# Fitting a minibinder to a loop-rich site on glutathione S-transferase kappa

How do you cover exposed hydrophobic side chains when charged and polar groups sit right beside them? That was the problem at this site on glutathione S-transferase kappa from Pleosporales, where loops bearing aromatic residues, leucines and prolines lay next to a largely polar helical surface.

Target sequence: MAGGKITGYLDCVSPYSYFALLSLDKNRALLERHGVEIDIIPVFLGNKPPWTLPAKGAYSSYDSARAKRYFGVPNVQTPSFFPILSLLPQRALGYIKEAHPDKFISVFLSIYAAMWQDGQDVSKPELLFQILHQHFSDAEVDRIMKSAKTAPYKQLLNDKTKEALDRGAFGCPWFIVRNAKGEEEPFFGSDRRPIPLSTWSRCMEIDCRRGGGPGHVELTPPREL

Starting minibinder, 91 residues: MKTSIISDKEFKELKNNDDSYPKEFKVDETVFAVFKYKGMYALAVKDPGDKEFFVFSYPTKKELRFFLESMNSENTLKAKKELLKYLEEIK

Predicted structure:
């Protein structure tokens, strides 16, 4: 039985990527039961200016507050040290995806939680070590940290970031949703609350749905710069 | 902000034009550079062993300055002062 595929290009410095991964994880069993393959890919798409991120007070959007409530993460806020260069954690995640695929999503979520809920600078090796130690032995964390500094995993992050850019990415989260017929559609999830089930259900519904004809929905955010 | 990736060849070619000439600073073998790029103000980053630069481009000098001033992690703090100086030297 052929299923759809969700490819998600995520960077730990994006709080909307955090919300998107929480949404995917929450719906993972349903998606997998319908044969949907989920492929989350760490990338380095850079940082947004702080005024474009969820913040307390006047900058809190209606959608941001609802996302925090829906996902049970009320403490999400922009850390004082933002922005960071997320190279180290994203390279580590590239290794973890290959070596420990069964833990990869939970580790990515722990890194997001450490940064966005607990205010930890995950680019610092000692803090990343402590986060990884929640999931792995000291010996394996040492191996992960060493591997993240090697040429193959540095290059993997570069290659995957280029892949995302070649597929239209201008920020994170960037999703490519493929139906069972192989038809692909990009989604940028920064301004929807929650990441709509309709985004994920496109993988499950393509077998039943005839699709939208010539006026298909634009899911790429407007260019703002 | 726009993210792009440029090769070593493309980066070297920036040096053929005074307007785009990258002002480089190295921290622990990581190369940082600021320059004009395609009508924007850019920060490039390349770690040791990388074959390509990550490039972050901003429409105005003010926006890139804000990004640089906001950086607070260990490696970026070591580079921050020089990158801010280089940015102000770009017309």
């Amino acid at each position: 039985m052929a299923g759809g595929k969700i490819t998600g290009y995520l960077d730990c410095v994006s709080p909307y990527s955090y919300f998107a991964l929480l949404s995917l994880d929450k719906n993972r069993a349903l998606l997998e039961r319908h044969g949907v393959e989920i492929d989350i890919i760490p990338v380095f798409l850079g940082n947004k200016p702080p005024w474009t991120l969820p913040a307390k007070g006047a900058y809190s959007s209606y959608d941001s507050a609802r996302a925090k409530r829906y996902f049970g993460v009320p403490n999400v806020q922009t850390p004082s040290f933002f922005p960071i260069l997320s190279l180290l954690p994203q390279r580590a995640l590239g290794y973890i995806k290959e070596a420990h695929p069964d833990k990869f999503i939970s580790v990515f979520l722990s890194i997001y939680a450490a940064m966005w809920q607990d205010g930890q600078d995950v680019s610092k090796p000692e803090l990343l070590f402590q986060i990884l130690h929640q999931h792995f032995s000291d010996a394996e964390v040492d191996r992960i940290m060493k591997s993240a500094k090697t040429a193959p995993y540095k290059q993997l992050l570069n290659d995957k970031t280029k892949e995302a850019l070649d597929r239209g990415a201008f920020g994170c989260p960037w999703f490519i949703v493929r139906n069972a017929k192989g038809e692909e559609e990009p989604f940028f999830g920064s301004d929807r609350r929650p990441i709509p089930l309709s985004t994920w259900s496109r993988c499950m519904e393509i077998d039943c749905r005839r699709g939208g004809g010539p006026g298909h929905v634009e899911l790429t955010p407007p260019r703002e710069l | 902000m726009k993210t792009s990736i440029i090769s070593d060849k493309e980066f070297k070619e920036l040096k053929n034009n005074d307007d785009s000439y990258p002002k480089e600073f190295k921290v622990d073998e990581t190369v940082f550079a600021v320059f004009k790029y395609k009508g924007m103000y850019a920060l490039a980053v390349k770690d040791p062993g990388d074959k390509e630069f990550f490039v972050f481009s901003y429409p105005t000098k003010k926006e890139l300055r804000f990004f640089l001033e906001s950086m607070n992690s260990e490696n970026t703090l070591k580079a921050k002062k020089e990158l801010l100086k280089y940015l102000e030297e770009i017309k």

Every verdict on binding below came from a prediction of the interface, so neither structures nor outcomes were measured. Each mutant carried one mutation in the binder and was compared with the baseline, meaning the best design up to that point.

## 1. Thr3 to Lys

Thr3, in the binder's first strand, rested against target Leu45. With Lys there, predicted affinity moved downward, and the starting design remained the baseline.

The mutant could not be placed reliably on the target, so its contacts were unknown. A long, charged side chain was plausibly a poor substitute for a compact, strand-favoring one beside a leucine.

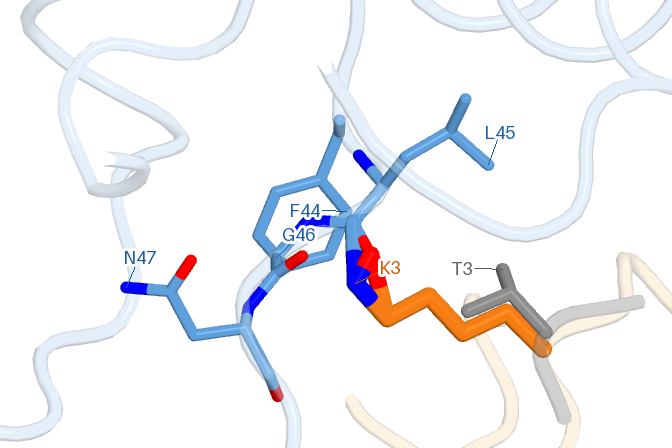
Thr3 to Lys, with the old side chain in gray, the new one in orange, and target Phe44, Leu45, Gly46 and Asn47 in blue. In every panel, a dashed line is a polar contact in that particular model; some don't hold up in repeat predictions, and the text doesn't count them.

## 2. Asn72 to Leu

Asn72, in the loop after the binder's second helix, touched target Phe81. Following the change to Leu, computed affinity decreased relative to the baseline, so Asn stayed.

No dependable model of the complex emerged. Although leucine looks like a natural partner for phenylalanine, this loop may have needed asparagine's polar amide or its backbone preferences.

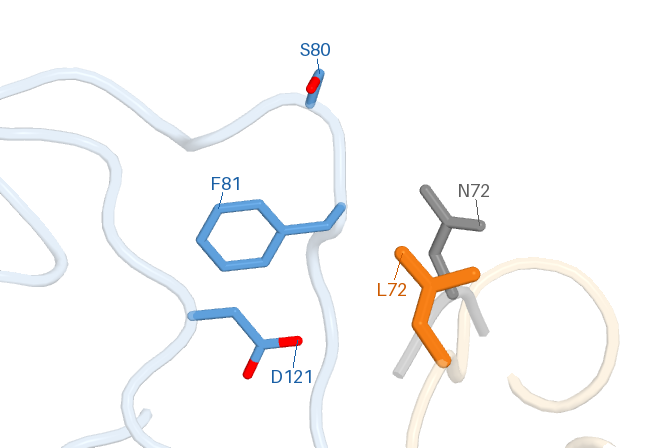
Asn72 to Leu, shown with target Ser80, Phe81 and Asp121.

## 3. Lys51 to Glu

Lys51 lay in a binder loop, against target Gln155. The calculations indicated that Glu was roughly neutral toward complex formation, and it was not kept.

Glu51 found no lasting partner, while neighboring binder Glu52 gained a hydrogen bond to target Gln155. Tolerance of a charge reversal suggested that the lysine had contributed little.

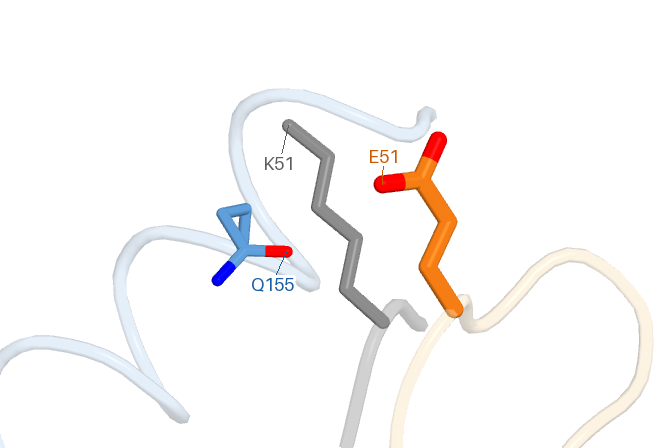
Lys51 to Glu, shown with target Gln155.

## 4. Asp50 to Met

Asp50, in the same binder loop, formed a salt bridge with target Arg91 and a hydrogen bond with target Asn158. Met was predicted to strengthen binding greatly, and this mutant became the baseline.

Met50 lay along target Lys154 and Gln155, and binder Glu52 took over the hydrogen bond to target Asn158. Even polar residues have hydrocarbon stems, and methionine probably covered these while avoiding the cost of stripping water from a carboxylate.

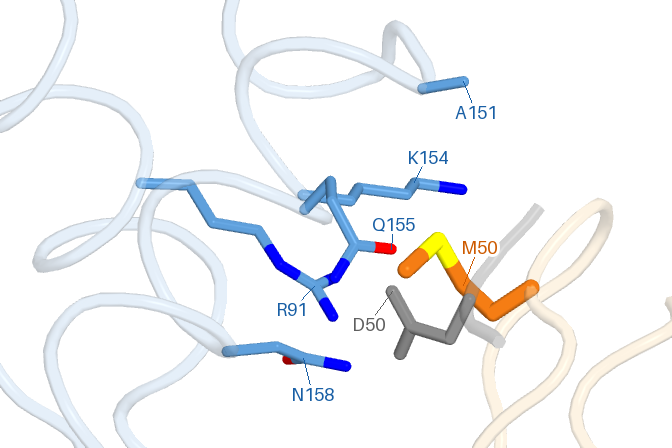
Asp50 to Met, shown with target Arg91, Lys154, Gln155 and Asn158.

## 5. Ser70 to Ala

Ser70, in the binder's second helix, only grazed target Phe82 and Pro83. Against the baseline, the Ala mutant ranked lower for predicted binding and was dropped.

Ala70 settled against target Pro83, so the contacts did not explain the loss. The serine hydroxyl may have supported local structure or solvation.

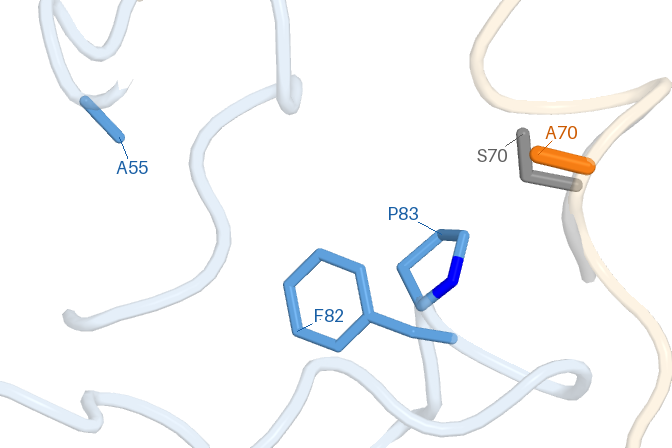
Ser70 to Ala, shown with target Ala55, Phe82 and Pro83.

## 6. Phe67 to Tyr

Phe67, also in the second helix, contacted target Asn47 and Pro83. The predicted effect of Tyr on binding was favorable, and it was carried forward.

Tyr67 kept both contacts and added a hydrogen bond to target Asn47. Elsewhere, binder Ser73 gained a hydrogen bond to target Ser123, while binder Glu52 lost its bond to target Asn158. A ring with a polar tip probably suited this mixed surface, though no single hydrogen bond could be credited.

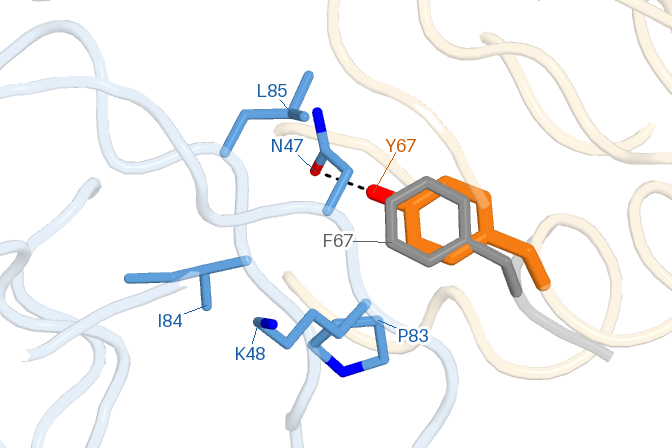
Phe67 to Tyr, shown with target Asn47, Lys48, Pro83, Ile84 and Leu85.

## 7. Tyr58 to Leu

Tyr58, in the binder's fifth strand, leaned on target Pro49. With Leu in its place, modelled affinity hardly moved, and Tyr stayed.

Leu58 just brushed target Lys48. Binder Thr3 and Phe56 gained contacts with target Leu45 and Gly46, respectively, while both hydrogen bonds that had arrived with binder Tyr67 disappeared. Either these shifts balanced out or none mattered much.

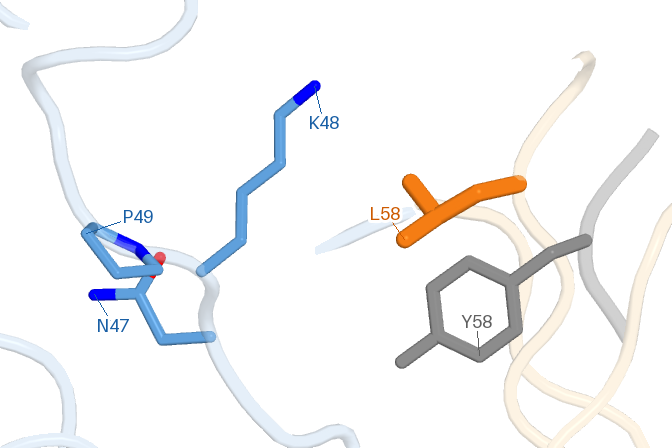
Tyr58 to Leu, shown with target Asn47, Lys48 and Pro49.

## 8. Phe54 to Asp

Phe54, in the fifth strand, nestled among target Phe44, Leu87, Asn158 and Thr161. Following the change to Asp, predicted affinity decreased sharply from the baseline, and the mutation was rejected.

The calculation gave no trustworthy arrangement for this complex. Aspartate would likely have left the ring's space unfilled and put a charge beside hydrophobic side chains.

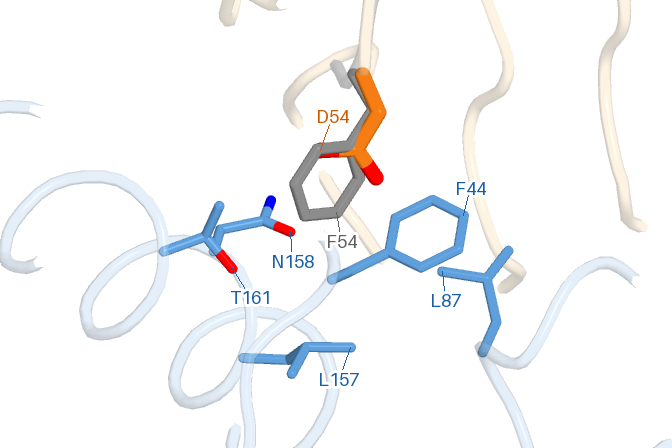
Phe54 to Asp, with the mutant laid onto the earlier design's pose beside target Phe44, Leu87, Leu157, Asn158 and Thr161.

## 9. Asp28 to Glu

Asp28 sat in a binder loop with no regular partner on the target. The calculations indicated that Glu was essentially neutral toward complex formation, so the baseline stood.

Glu28 kept the charge and likewise stayed clear of the target. The hydrogen bonds from binder Tyr67 and Ser73 vanished again without evident cost, suggesting that they were dispensable.

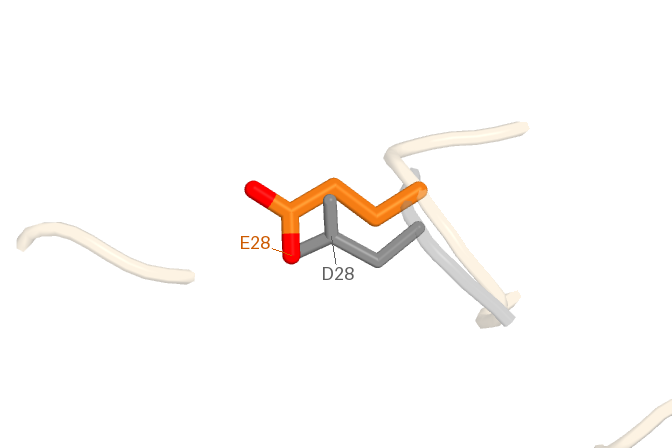
Asp28 to Glu, with no target residue near enough to be drawn.

## 10. Tyr67 to Thr

Tyr67 reached from the second helix to target Asn47 and Pro83, hydrogen bonding with the former. Thr was predicted to weaken binding severely, and Tyr was retained.

Thr67 made no persistent contact with the target. Since both Phe and Tyr had spanned this gap, losing the ring was the likeliest cause. Threonine's modest helix propensity may have added to the damage.

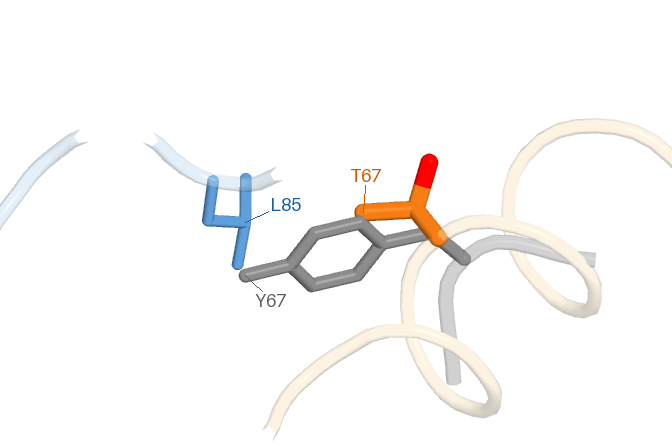
Tyr67 to Thr, with the old binder laid onto the new pose and target Leu85 drawn.

## 11. Asn72 to Tyr

In this baseline, binder loop residue Asn72 touched target Phe81 and also hydrogen bonded to the backbone of target Ser80. The Tyr mutant ranked far lower for predicted binding and was discarded.

Tyr72 still met target Phe81 but lacked the backbone bond, and binder Ser73 lost its bond to target Ser123. A bulky ring apparently could not reproduce the close polar fit of a small amide.

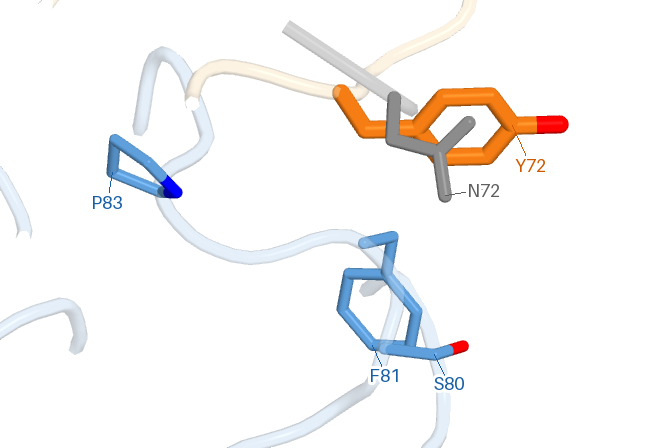
Asn72 to Tyr, shown with target Ser80, Phe81 and Pro83.

## 12. Leu43 to Trp

Leu43, in the binder's fourth strand, had no consistent contact with the target. The computed effect of Trp on binding was favorable, and it joined the baseline.

Trp43 reached target Leu85, which binder Phe32 stopped touching. Binder Tyr67 also met target Trp51, and binder Glu52 regained its hydrogen bond to target Asn158. The large indole probably covered the target's leucine more effectively.

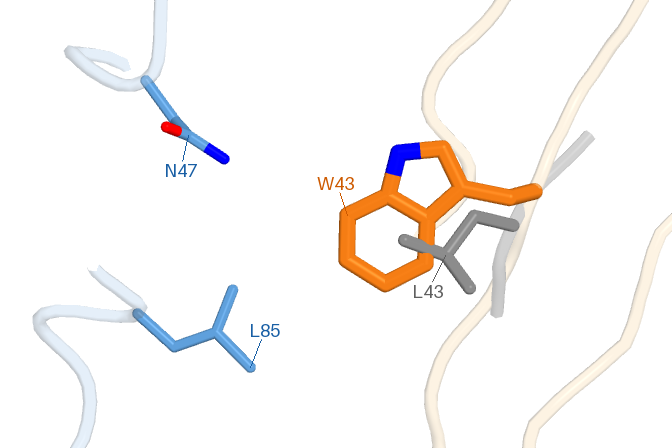
Leu43 to Trp, shown with target Asn47 and Leu85.

## 13. Glu63 to Leu

Glu63, in the second helix, lay against target Trp51. Under the change to Leu, predicted affinity stayed about level, so Glu remained.

Leu63 touched the same tryptophan. Glutamate's hydrocarbon stem may already have supplied what this contact could use.

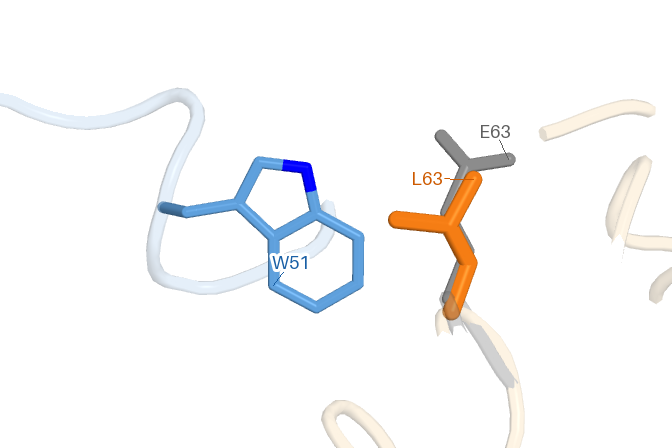
Glu63 to Leu, shown with target Trp51.

## 14. Asn72 to Ile

Binder loop residue Asn72 still contacted target Phe81 and bonded to the backbone of target Ser80. With Ile, computed affinity decreased relative to the baseline, and Asn was kept.

Ile72 preserved only the Phe81 contact, and neighboring binder Ser73 lost its hold on target Ile84 and Ser123. Leu, Tyr and Ile had now all fared worse, pointing to a need for a small polar residue. The backbone bond was absent from the starting model, so loop shape may have mattered too.

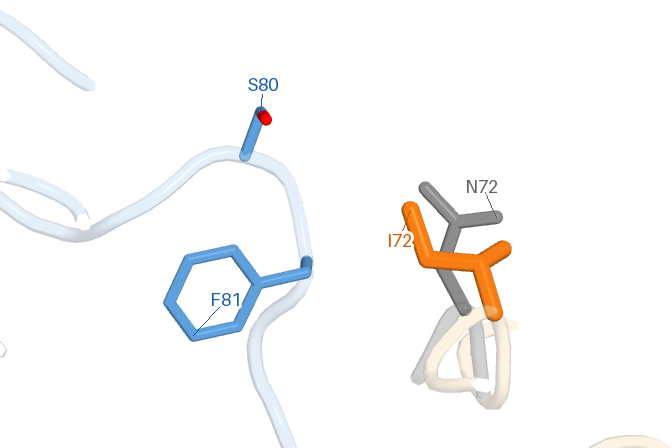
Asn72 to Ile, shown with target Ser80 and Phe81.

## 15. Glu88 to Asp

Glu88, in the binder's third helix, did not engage the target steadily. The calculations indicated that Asp made little difference to complex formation, and it was not adopted.

Asp88 also stayed off the interface, which probably explained the tolerance. Among the shifts elsewhere, binder Ser73 gained a backbone hydrogen bond with target Phe81, and binder Tyr67 lost its bond to target Asn47.

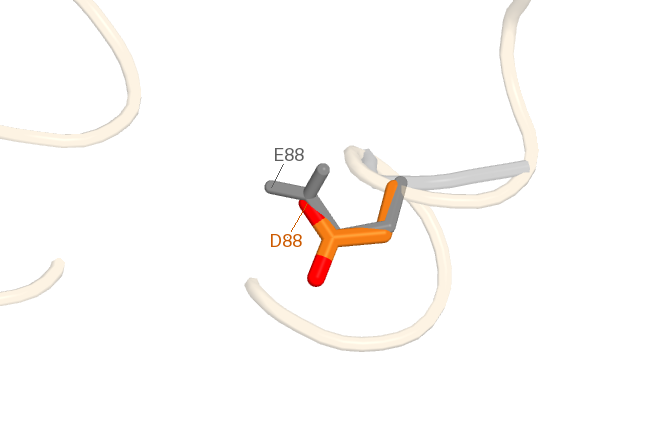
Glu88 to Asp, with no target residue within drawing distance.

## 16. Phe54 to Tyr

Phe54 still projected from the fifth strand toward target Phe44, Leu87, Asn158 and Thr161. Tyr was predicted to leave binding about unchanged, so Phe stayed.

Tyr54 kept those partners and added a hydrogen bond to target Asn158. Taken with the Asp mutant, this suggested that the ring did the work, while the new bond perhaps only repaid the cost of dehydrating the hydroxyl.

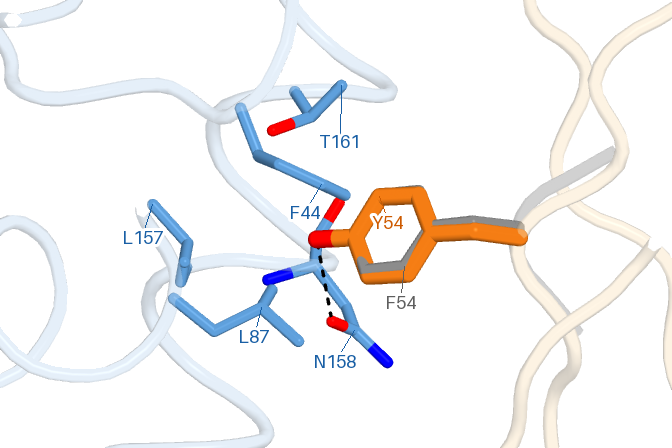
Phe54 to Tyr, shown with target Phe44, Leu87, Leu157, Asn158 and Thr161.

## 17. Thr30 to Leu

Thr30, in the binder's third strand, had no stable partner on the target. Compared with the baseline, the Leu mutant ranked higher for predicted binding and replaced it.

Leu30 made only glancing contact with target Leu85 and Leu87. However, binder Phe32 returned to target Leu85, binder Phe56 met target Gly46, and binder Thr3 bonded to the backbone of target Leu45, while a few other contacts lapsed. The benefit may have come from a more continuous hydrophobic face that seated the sheet better.

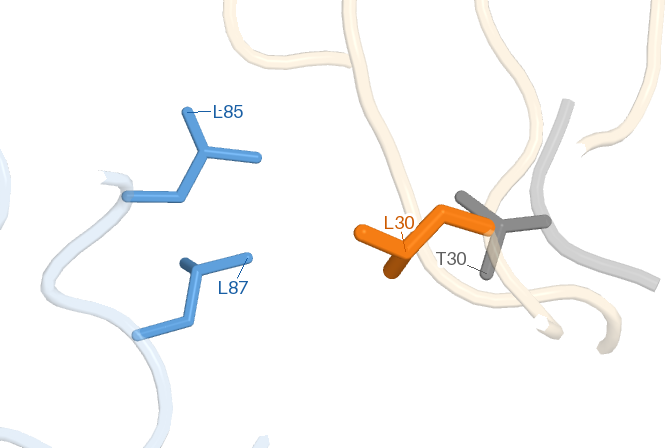
Thr30 to Leu, shown with target Leu85 and Leu87.

## 18. Asn75 to Asp

Asn75, in the loop after the second helix, hydrogen bonded to target Ser123. Asp had no appreciable effect on predicted binding and was not carried forward.

Asp75 merely skimmed target Leu85 and Ser123, and binder Ser73 traded a hydrogen bond to target Asp121 for contact with target Ile84. Water could probably replace the lost bonds at little cost.

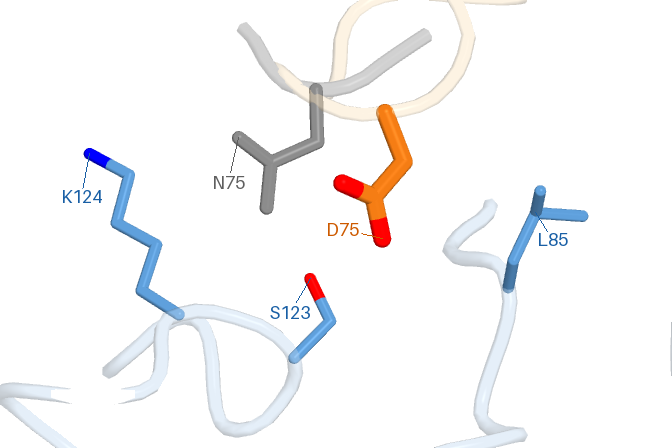
Asn75 to Asp, shown with target Leu85, Ser123 and Lys124.

## What this target wants from a binder

The best design was mutant 17, which combined Asp50 to Met, Phe67 to Tyr, Leu43 to Trp and Thr30 to Leu. It ranked far above the start for predicted binding, and its interface was modelled with confidence.

Final sequence: MKTSIISDKEFKELKNNDDSYPKEFKVDELVFAVFKYKGMYAWAVKDPGMKEFFVFSYPTKKELRFYLESMNSENTLKAKKELLKYLEEIK

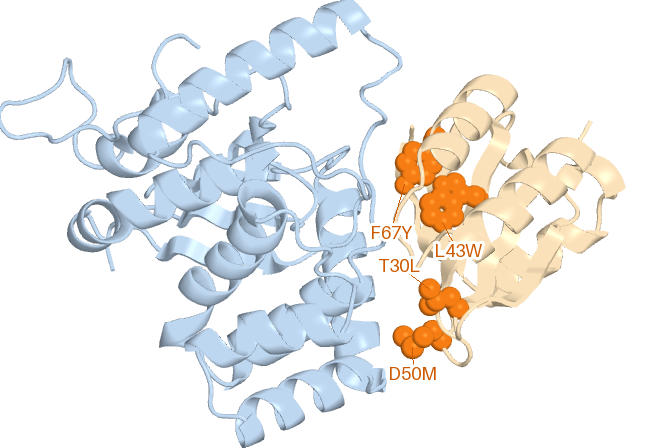
The whole final complex, with the target in pale blue, the binder in pale orange and the side chains that differ from the start as orange spheres.

The predictions favored aromatic rings at two binder positions: Phe or Tyr at 54, against target Phe44 and Leu87, and preferably Tyr at 67, against target Pro83. They also favored larger hydrophobic side chains near target Leu85, supplied by binder Trp43 and Leu30. At binder position 50, Met alongside target Lys154 and Gln155 was strongly preferred to a salt-bridging Asp.

Elsewhere, the predictions favored keeping small polar residues, namely binder Thr3, Ser70 and especially Asn72, which lay beside target Ser80 and Phe81. The substitutions tried at binder positions 28, 51, 58, 63, 75 and 88 made little difference. The computed results argued against Lys at binder position 3, Ala at 70, bulky or hydrophobic replacements at 72, and giving up the ring at either 54 or 67.